Engineer: How does a binder grip a site that mixes hydroxyls, backbone groups and positive charges with an exposed aromatic ring? Our target is a BRCT domain-containing protein from Enterococcus.

Its sequence: MNQKYLVFTGTLSTMTRKQAQALVVALGGESQTSVTKQTTHLVIGASRPTLFDESHSFKYQMVEKMKNDGQTIQCIDERAFLEGAITELQRRVRNL

The starting minibinder, 82 residues long: MSVVEEIEKEISKQFKLLKEFIKENPGISRKMAIHLFGTIVLDVFYQFEDELTPEILKKAKKIAKKYYKKLLKFLEELKKAQ

A model of the two together, with the target as the first chain:
């Protein structure tokens, strides 16, 4: 996960957010609590349904604004986050 | 630092970013600003989910109410400046 700056929003089903953040660091990435110009990925976990509109969390709204301003940020779900972690671990096993 | 103090620090940080976001997007309705604040509170509670005993949650909700009042004051002040 080198050069990846990840922000989390919503809930993960497989681990706590703190565990996921620690996993990012362990795999060579950076975990952020706020969306910044350095952010490369927003990991979107489950959220409670809303009855009033289709807007997402504040973090999602910040990311959408930044993408409109030309910043490249990937929105990924928990599955894609875990698959990225698996890929990095497999790379480390191959390089033993 | 206590868990309650950490929760307030994070709410304060996200609240500052929300105020900046609102200023940069003046078309945001009052309803939308309140909704985004609600999502901040929930997201901070998710950040600390391992530590939210009923007692800590009660204190965290009081903090959230304090910042909700700050939001309403900010929105009123912003409207007067227009």
């Amino acid at each position: 996960m080198n050069q990846k700056y990840l922000v989390f929003t919503g809930t993960l089903s497989t681990m706590t957010r703190k565990q996921a953040q620690a996993l990012v660091v362990a795999l060579g990435g950076e975990s952020q609590t706020s969306v910044t110009k350095q952010t490369t990925h927003l990991v979107i976990g489950a959220s409670r349904p809303t009855l009033f509109d289709e807007s997402h969390s504040f973090k999602y709204q910040m990311v959408e604004k930044m993408k409109n301003d030309g910043q490249t940020i990937q929105c990924i779900d928990e599955r894609a986050f875990l698959e990225g972690a698996i890929t990095e671990l497999q790379r480390r096993v191959r390089n033993l | 630092m206590s868990v309650v103090e950490e929760i307030e620090k994070e709410i304060s940080k996200q609240f500052k970013l929300l105020k900046e976001f609102i200023k940069e997007n003046p078309g945001i309705s009052r309803k939308m600003a309140i909704h985004l604040f609600g999502t901040i509170v929930l997201d901070v509670f998710y950040q600390f989910e391992d530590e939210l005993t009923p007692e800590i949650l009660k204190k965290a909700k009081k903090i959230a109410k304090k910042y909700y009042k700050k939001l309403l004051k900010f929105l009123e002040e912003l409207k007067k400046a227009q």

Analyst: Polar groups need partners to replace the water they lose, while the ring needs nonpolar cover. All structures and outcomes here are computed rather than measured, and real binding may differ.

Engineer: How should E10W/D43E rank against the starting design?

Analyst: Below it, by prediction. The binder's Asp43, on helix 2, hydrogen-bonds to target Thr9 and the Gly10 backbone and pairs with target Arg17 and Lys59. The longer glutamate keeps these contacts but loses a backbone hydrogen bond to Arg17. On helix 1, Trp10 bonds to the backbone of target Thr33, while binder Lys13 and Gln14 lose their bonds to that threonine. Either swap could be responsible.

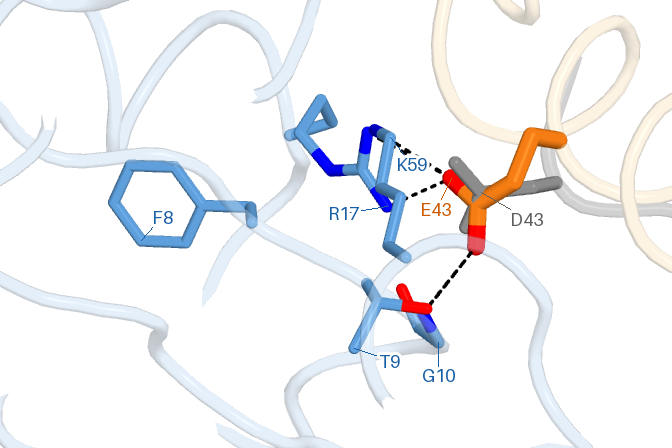
D43E beside target Thr9, Gly10, Arg17 and Lys59, with the old side chain gray, the new one orange and target residues blue. The close-ups each come from a single predicted structure, whose polar contacts are dashed; some don't hold up in repeat predictions, and the text doesn't count them.

Engineer: If the start acquires L18F/F21S/L36V/Y46T, which way does binding move?

Analyst: Sharply downward, the prediction says, with no reliable bound arrangement. Binder Leu18, Phe21 and Leu36 surround target Phe58, and binder Tyr46 covers target Gly10 and Thr11. Reshaping both patches at once probably spoils the fit.

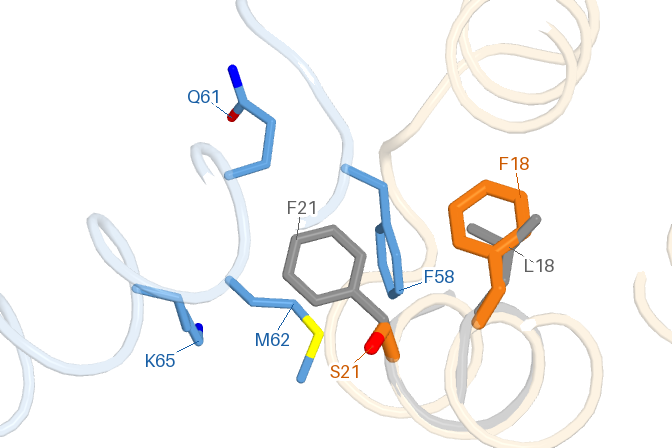
F21S and L18F, overlaid on the earlier pose, near target Phe58, Gln61, Met62 and Lys65.

Engineer: True or false: L17Y/D43I weakens binding.

Analyst: True, and greatly, in the model, which cannot place the binder with confidence. Isoleucine offers neither Asp43's charge nor its side-chain hydrogen bonds, and tyrosine may crowd target Phe58 where binder Leu17 rests.

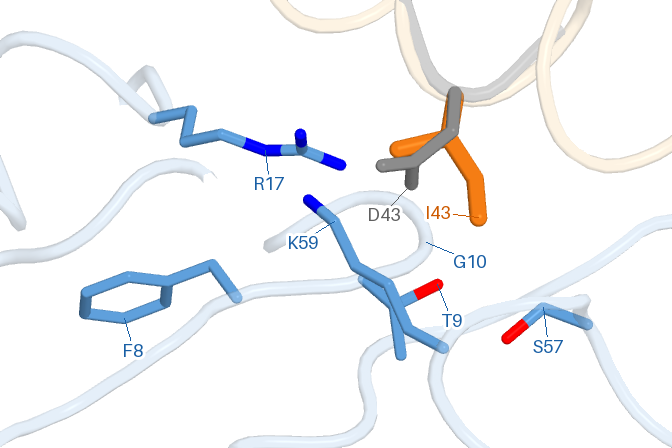
D43I, overlaid on the earlier pose, near target Thr9, Arg17 and Lys59.

Engineer: Where does M32L/Q47R rank?

Analyst: Far below the start in predicted binding, with its docking uncertain. Binder Met32 has no steady contact, whereas Gln47 lies against target Arg17 and hydrogen-bonds to target Gln21. Repulsion between arginines is a plausible cause, though neither swap appears alone.

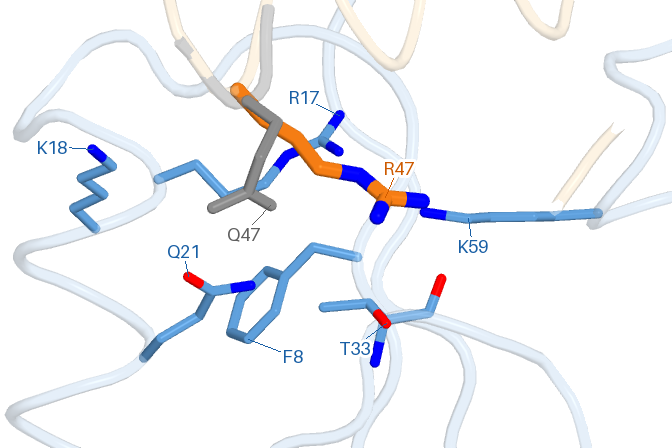
Q47R, overlaid on the earlier pose, near target Arg17, Lys18 and Gln21.

Engineer: Which way would Q14I/F21Y take it?

Analyst: Far down, by prediction, and no dependable complex emerges. Isoleucine cannot reproduce binder Gln14's hydrogen bonds to target Thr33 and Ser34. Tyrosine adds a hydroxyl that may fit poorly where binder Phe21 nestles among target Phe58, Gln61, Met62 and Lys65.

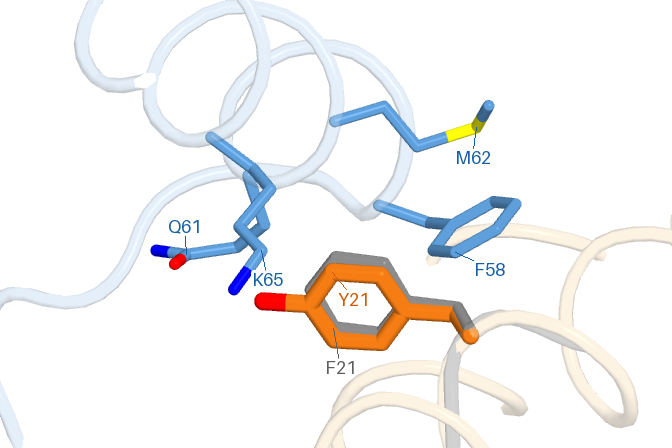
F21Y, overlaid on the earlier pose, near target Phe58, Gln61, Met62 and Lys65.

Engineer: True or false: K13L/L36N binds less well than the start.

Analyst: False; it is predicted to bind better and becomes the current lead. Binder Asn36 still rests on target Phe58 and adds a hydrogen bond to target Gln61, so an amide seems to suit this polar rim. Binder His35 also gains contact with target Ser55. Such gains may outweigh the losses: Leu13 gives up lysine's bonds to target Thr33 and Ser34, and Asp43 loses its salt bridge to target Lys59.

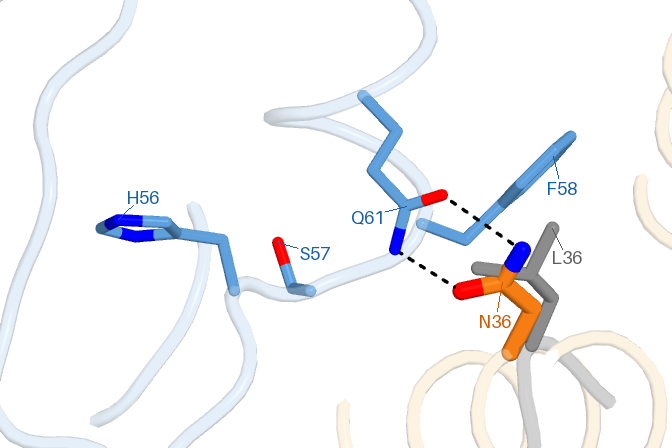
L36N beside target His56, Ser57, Phe58 and Gln61.

Engineer: How does L13V/E49D rank against this lead?

Analyst: Lower, as modelled. Valine, like leucine, only grazes target Ser34. In the binder's loop, Glu49 leans on target Thr16, and the shorter aspartate loses that contact, perhaps for lack of reach.

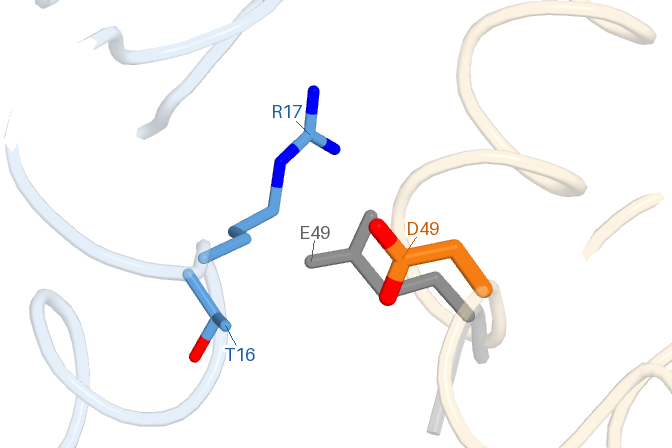
E49D beside target Thr16 and Arg17.

Engineer: Suppose the lead acquires E10S/L13S/L18V/E49P?

Analyst: Predicted binding falls steeply, leaving no trustworthy placement. Serine may be too short for binder Glu10's bond to target Thr33, positions 13 and 18 shrink, and proline may distort the loop. Their effects cannot be separated.

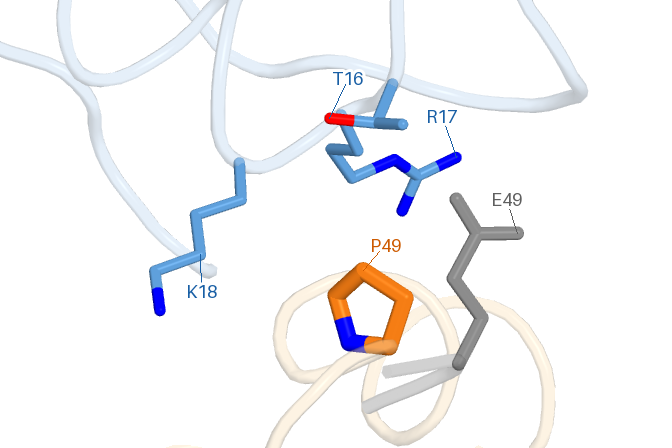
E49P beside target Thr16, Arg17 and Lys18.

Engineer: True or false: L13F/E49D falls short of the lead.

Analyst: True, it is expected to bind less well. Even phenylalanine merely brushes target Ser34, and binder Asp49 hardly reaches target Thr16 and Arg17. Binder Asp50 gains a salt bridge to target Lys18, apparently too little compensation. Both rounds with E49D lose ground, which casts suspicion on it without isolating it.

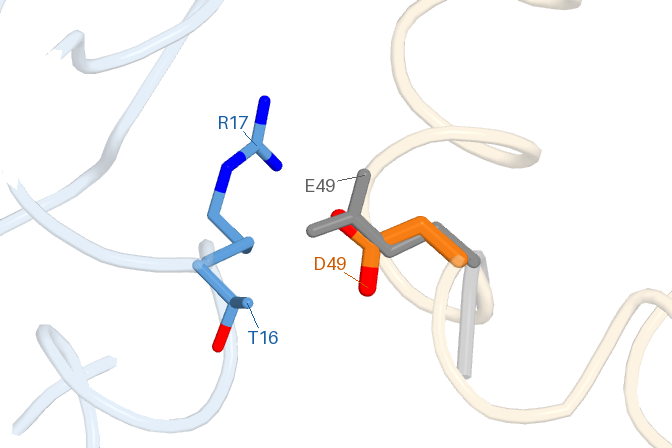
E49D near target Thr16 and Arg17.

Engineer: Where should L13Q/N36A rank?

Analyst: Below the lead, by prediction. Binder Gln13 finds no steady partner. Ala36 still touches target Phe58 but cannot bond to Gln61, and neighbouring binder His35 loses contacts with target Ser55 and His56. That supports a role for the asparagine's amide.

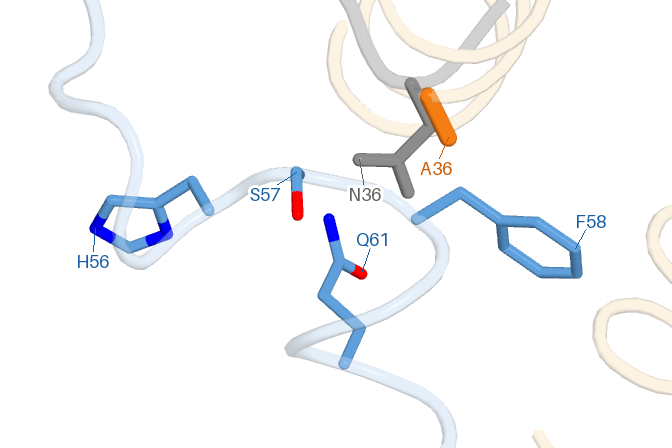
N36A beside target His56, Ser57, Phe58 and Gln61.

Engineer: With L18V/D50E, which direction does binding move?

Analyst: Upward, the model suggests, making this the current lead. Binder Asp50 only skims target Thr16, while glutamate, one carbon longer, lies against it and forms a hydrogen bond. Binder Val18 keeps contact with target Phe58. The added reach looks the likelier explanation, although the swaps come together.

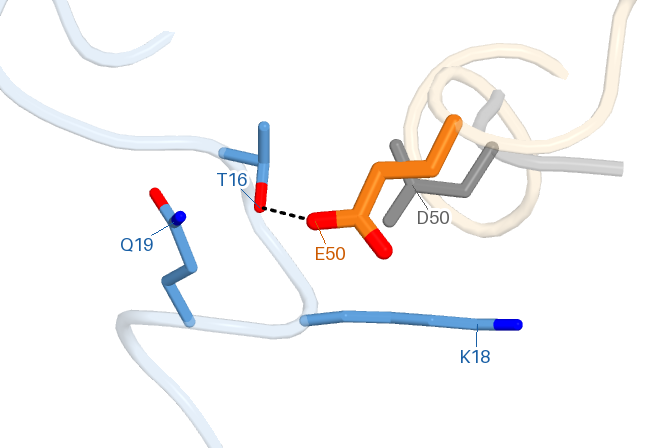
D50E beside target Thr16, Lys18 and Gln19.

Engineer: True or false: E10Y/E50R costs binding.

Analyst: True, as predicted. Binder Arg50 still touches target Thr16 but loses the hydrogen bond and brings positive charge near target Lys18. Binder Tyr10 trades a bond to target Thr33 for one to Lys59, while binder Gln14 loses its bond to target Ser34. New contacts elsewhere do not appear to make up the difference.

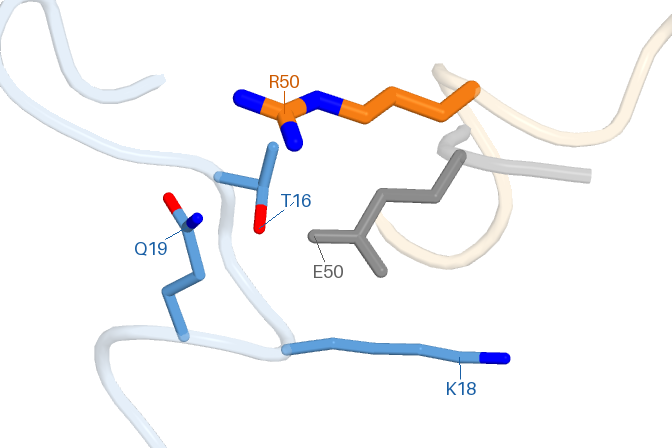
E50R beside target Thr16, Lys18 and Gln19.

Engineer: How does D43W/E50N compare with the lead?

Analyst: It is computed to rank far lower, without a convincing bound position. Both swaps remove negative charge facing a positive surface, and tryptophan is probably too bulky for the polar niche that binder Asp43 fills.

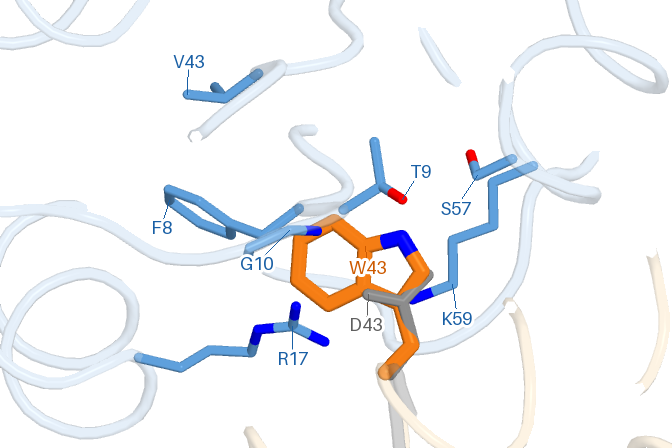
D43W, overlaid on the earlier pose, near target Thr9, Gly10, Arg17 and Lys59.

Engineer: What if the lead takes on I34V/Y46P?

Analyst: Expect a large drop. Binder position 34 makes no steady contact either way. Pro46 keeps touching target Arg17 but loses tyrosine's cover of Gly10 and Thr11, and binder Gln47 loses its bond to target Gln21. Proline, lacking a backbone NH, may also disturb helix 2.

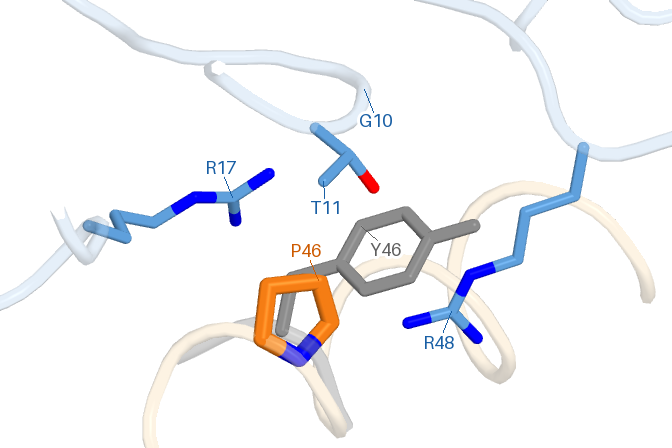
Y46P beside target Gly10, Thr11, Arg17 and Arg48.

Engineer: True or false: L13K/Q14D/V18L/M32K binds less well than the lead.

Analyst: False; predicted binding improves, and this becomes the current lead. The restored Lys13 again hydrogen-bonds to target Thr33 and Ser34, and binder Asp14 keeps the bond to Ser34. The restored Leu18 rests on target Phe58, while binder Lys32 scarcely meets target Gln61. Binder Leu17 now also reaches target Met62. The recovered polar bonds plausibly help, but no single swap can take the credit.

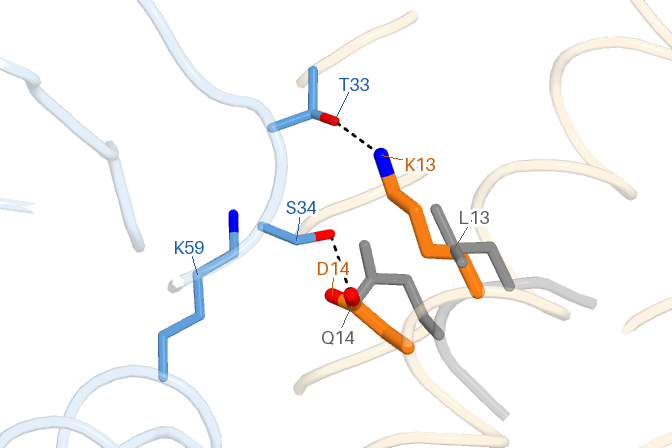
Q14D and L13K beside target Thr33, Ser34 and Lys59.

Engineer: Where does T39F/D43W stand?

Analyst: Far below the new lead in the prediction, with no settled docking. Binder Thr39 sits against target Ser57 and hydrogen-bonds to the backbone of Phe58. Large rings here and at binder position 43 probably disrupt the closely fitted polar centre.

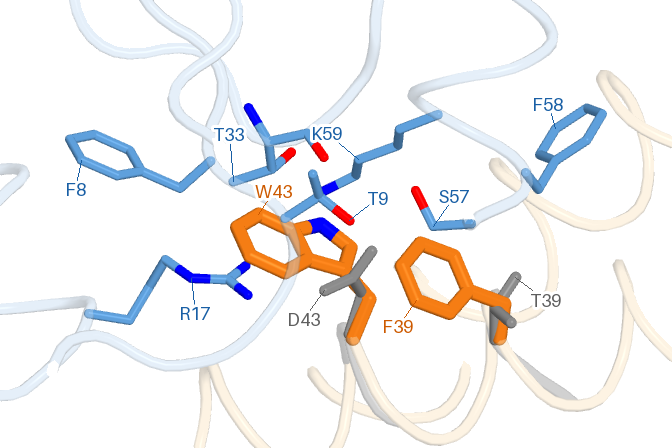
D43W and T39F, overlaid on the earlier pose, near target Thr9, Arg17, Ser57 and Phe58.

Engineer: Which way would E10D/I40V move binding?

Analyst: Probably nowhere; the prediction is about level, so the lead stays. Binder Asp10 loses the hydrogen bond to target Thr33, and binder Val40 still touches target Phe58. That bond and isoleucine's extra carbon both seem dispensable here.

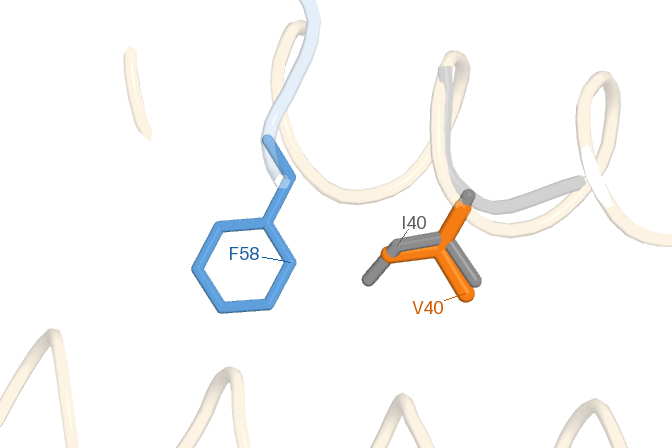
I40V beside target Phe58.

Engineer: True or false: E10S/L18F/T39V/D43H weakens binding.

Analyst: True, by a wide predicted margin, and the binder's position becomes uncertain. Valine lacks Thr39's hydroxyl, histidine lacks Asp43's negative charge, serine shortens position 10, and phenylalanine may crowd target Phe58. Any of these could contribute.

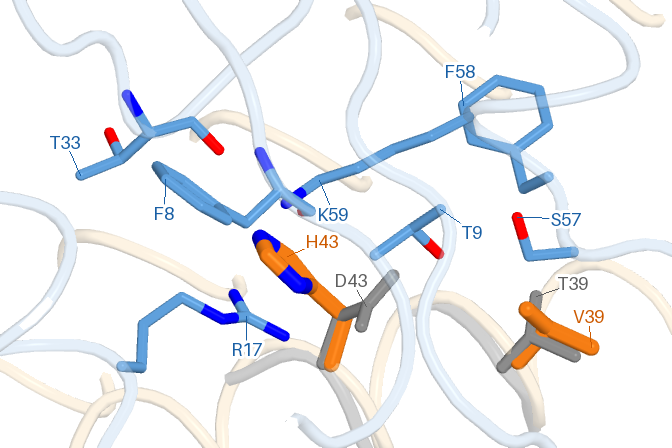
D43H and T39V, overlaid on the earlier pose, near target Thr9, Arg17, Ser57 and Phe58.

Engineer: Which design comes out best overall?

Analyst: The one carrying Q14D/M32K/L36N/D50E relative to the start. It is predicted to bind far better, with a confidently modelled interface.

Its sequence: MSVVEEIEKEISKDFKLLKEFIKENPGISRKKAIHNFGTIVLDVFYQFEEELTPEILKKAKKIAKKYYKKLLKFLEELKKAQ

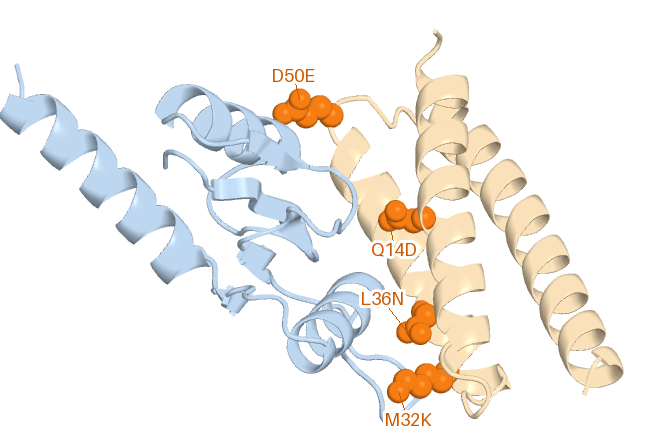
The whole final complex, with the target pale blue, the binder pale orange and side chains that differ from the start as orange spheres.

Engineer: So what does this target want from a binder?

Analyst: The predictions favor a compact polar centre: binder Asp43 against target Thr9, Gly10 and Arg17, and binder Thr39 bonding to the backbone of target Phe58. Every variant replacing Asp43 fares worse, even with glutamate, though each carries other swaps.

Around the Phe58 ring they favor the binder's nonpolar Leu17, Leu18, Phe21 and Ile40, with valine apparently tolerated at 18 or 40, and Asn36 at the rim bonding to target Gln61. At the edges, they favor binder Lys13 and Asp14 bonding to the target's Thr33–Ser34 loop, binder Tyr46 covering target Gly10 and Thr11, binder Gln47 meeting target Gln21, and glutamates at 49 and 50 long enough to reach target Thr16.

They argue against bulky rings at binder positions 39 and 43, arginine facing target Arg17 or Lys18, and proline in helix 2 or the loop after it.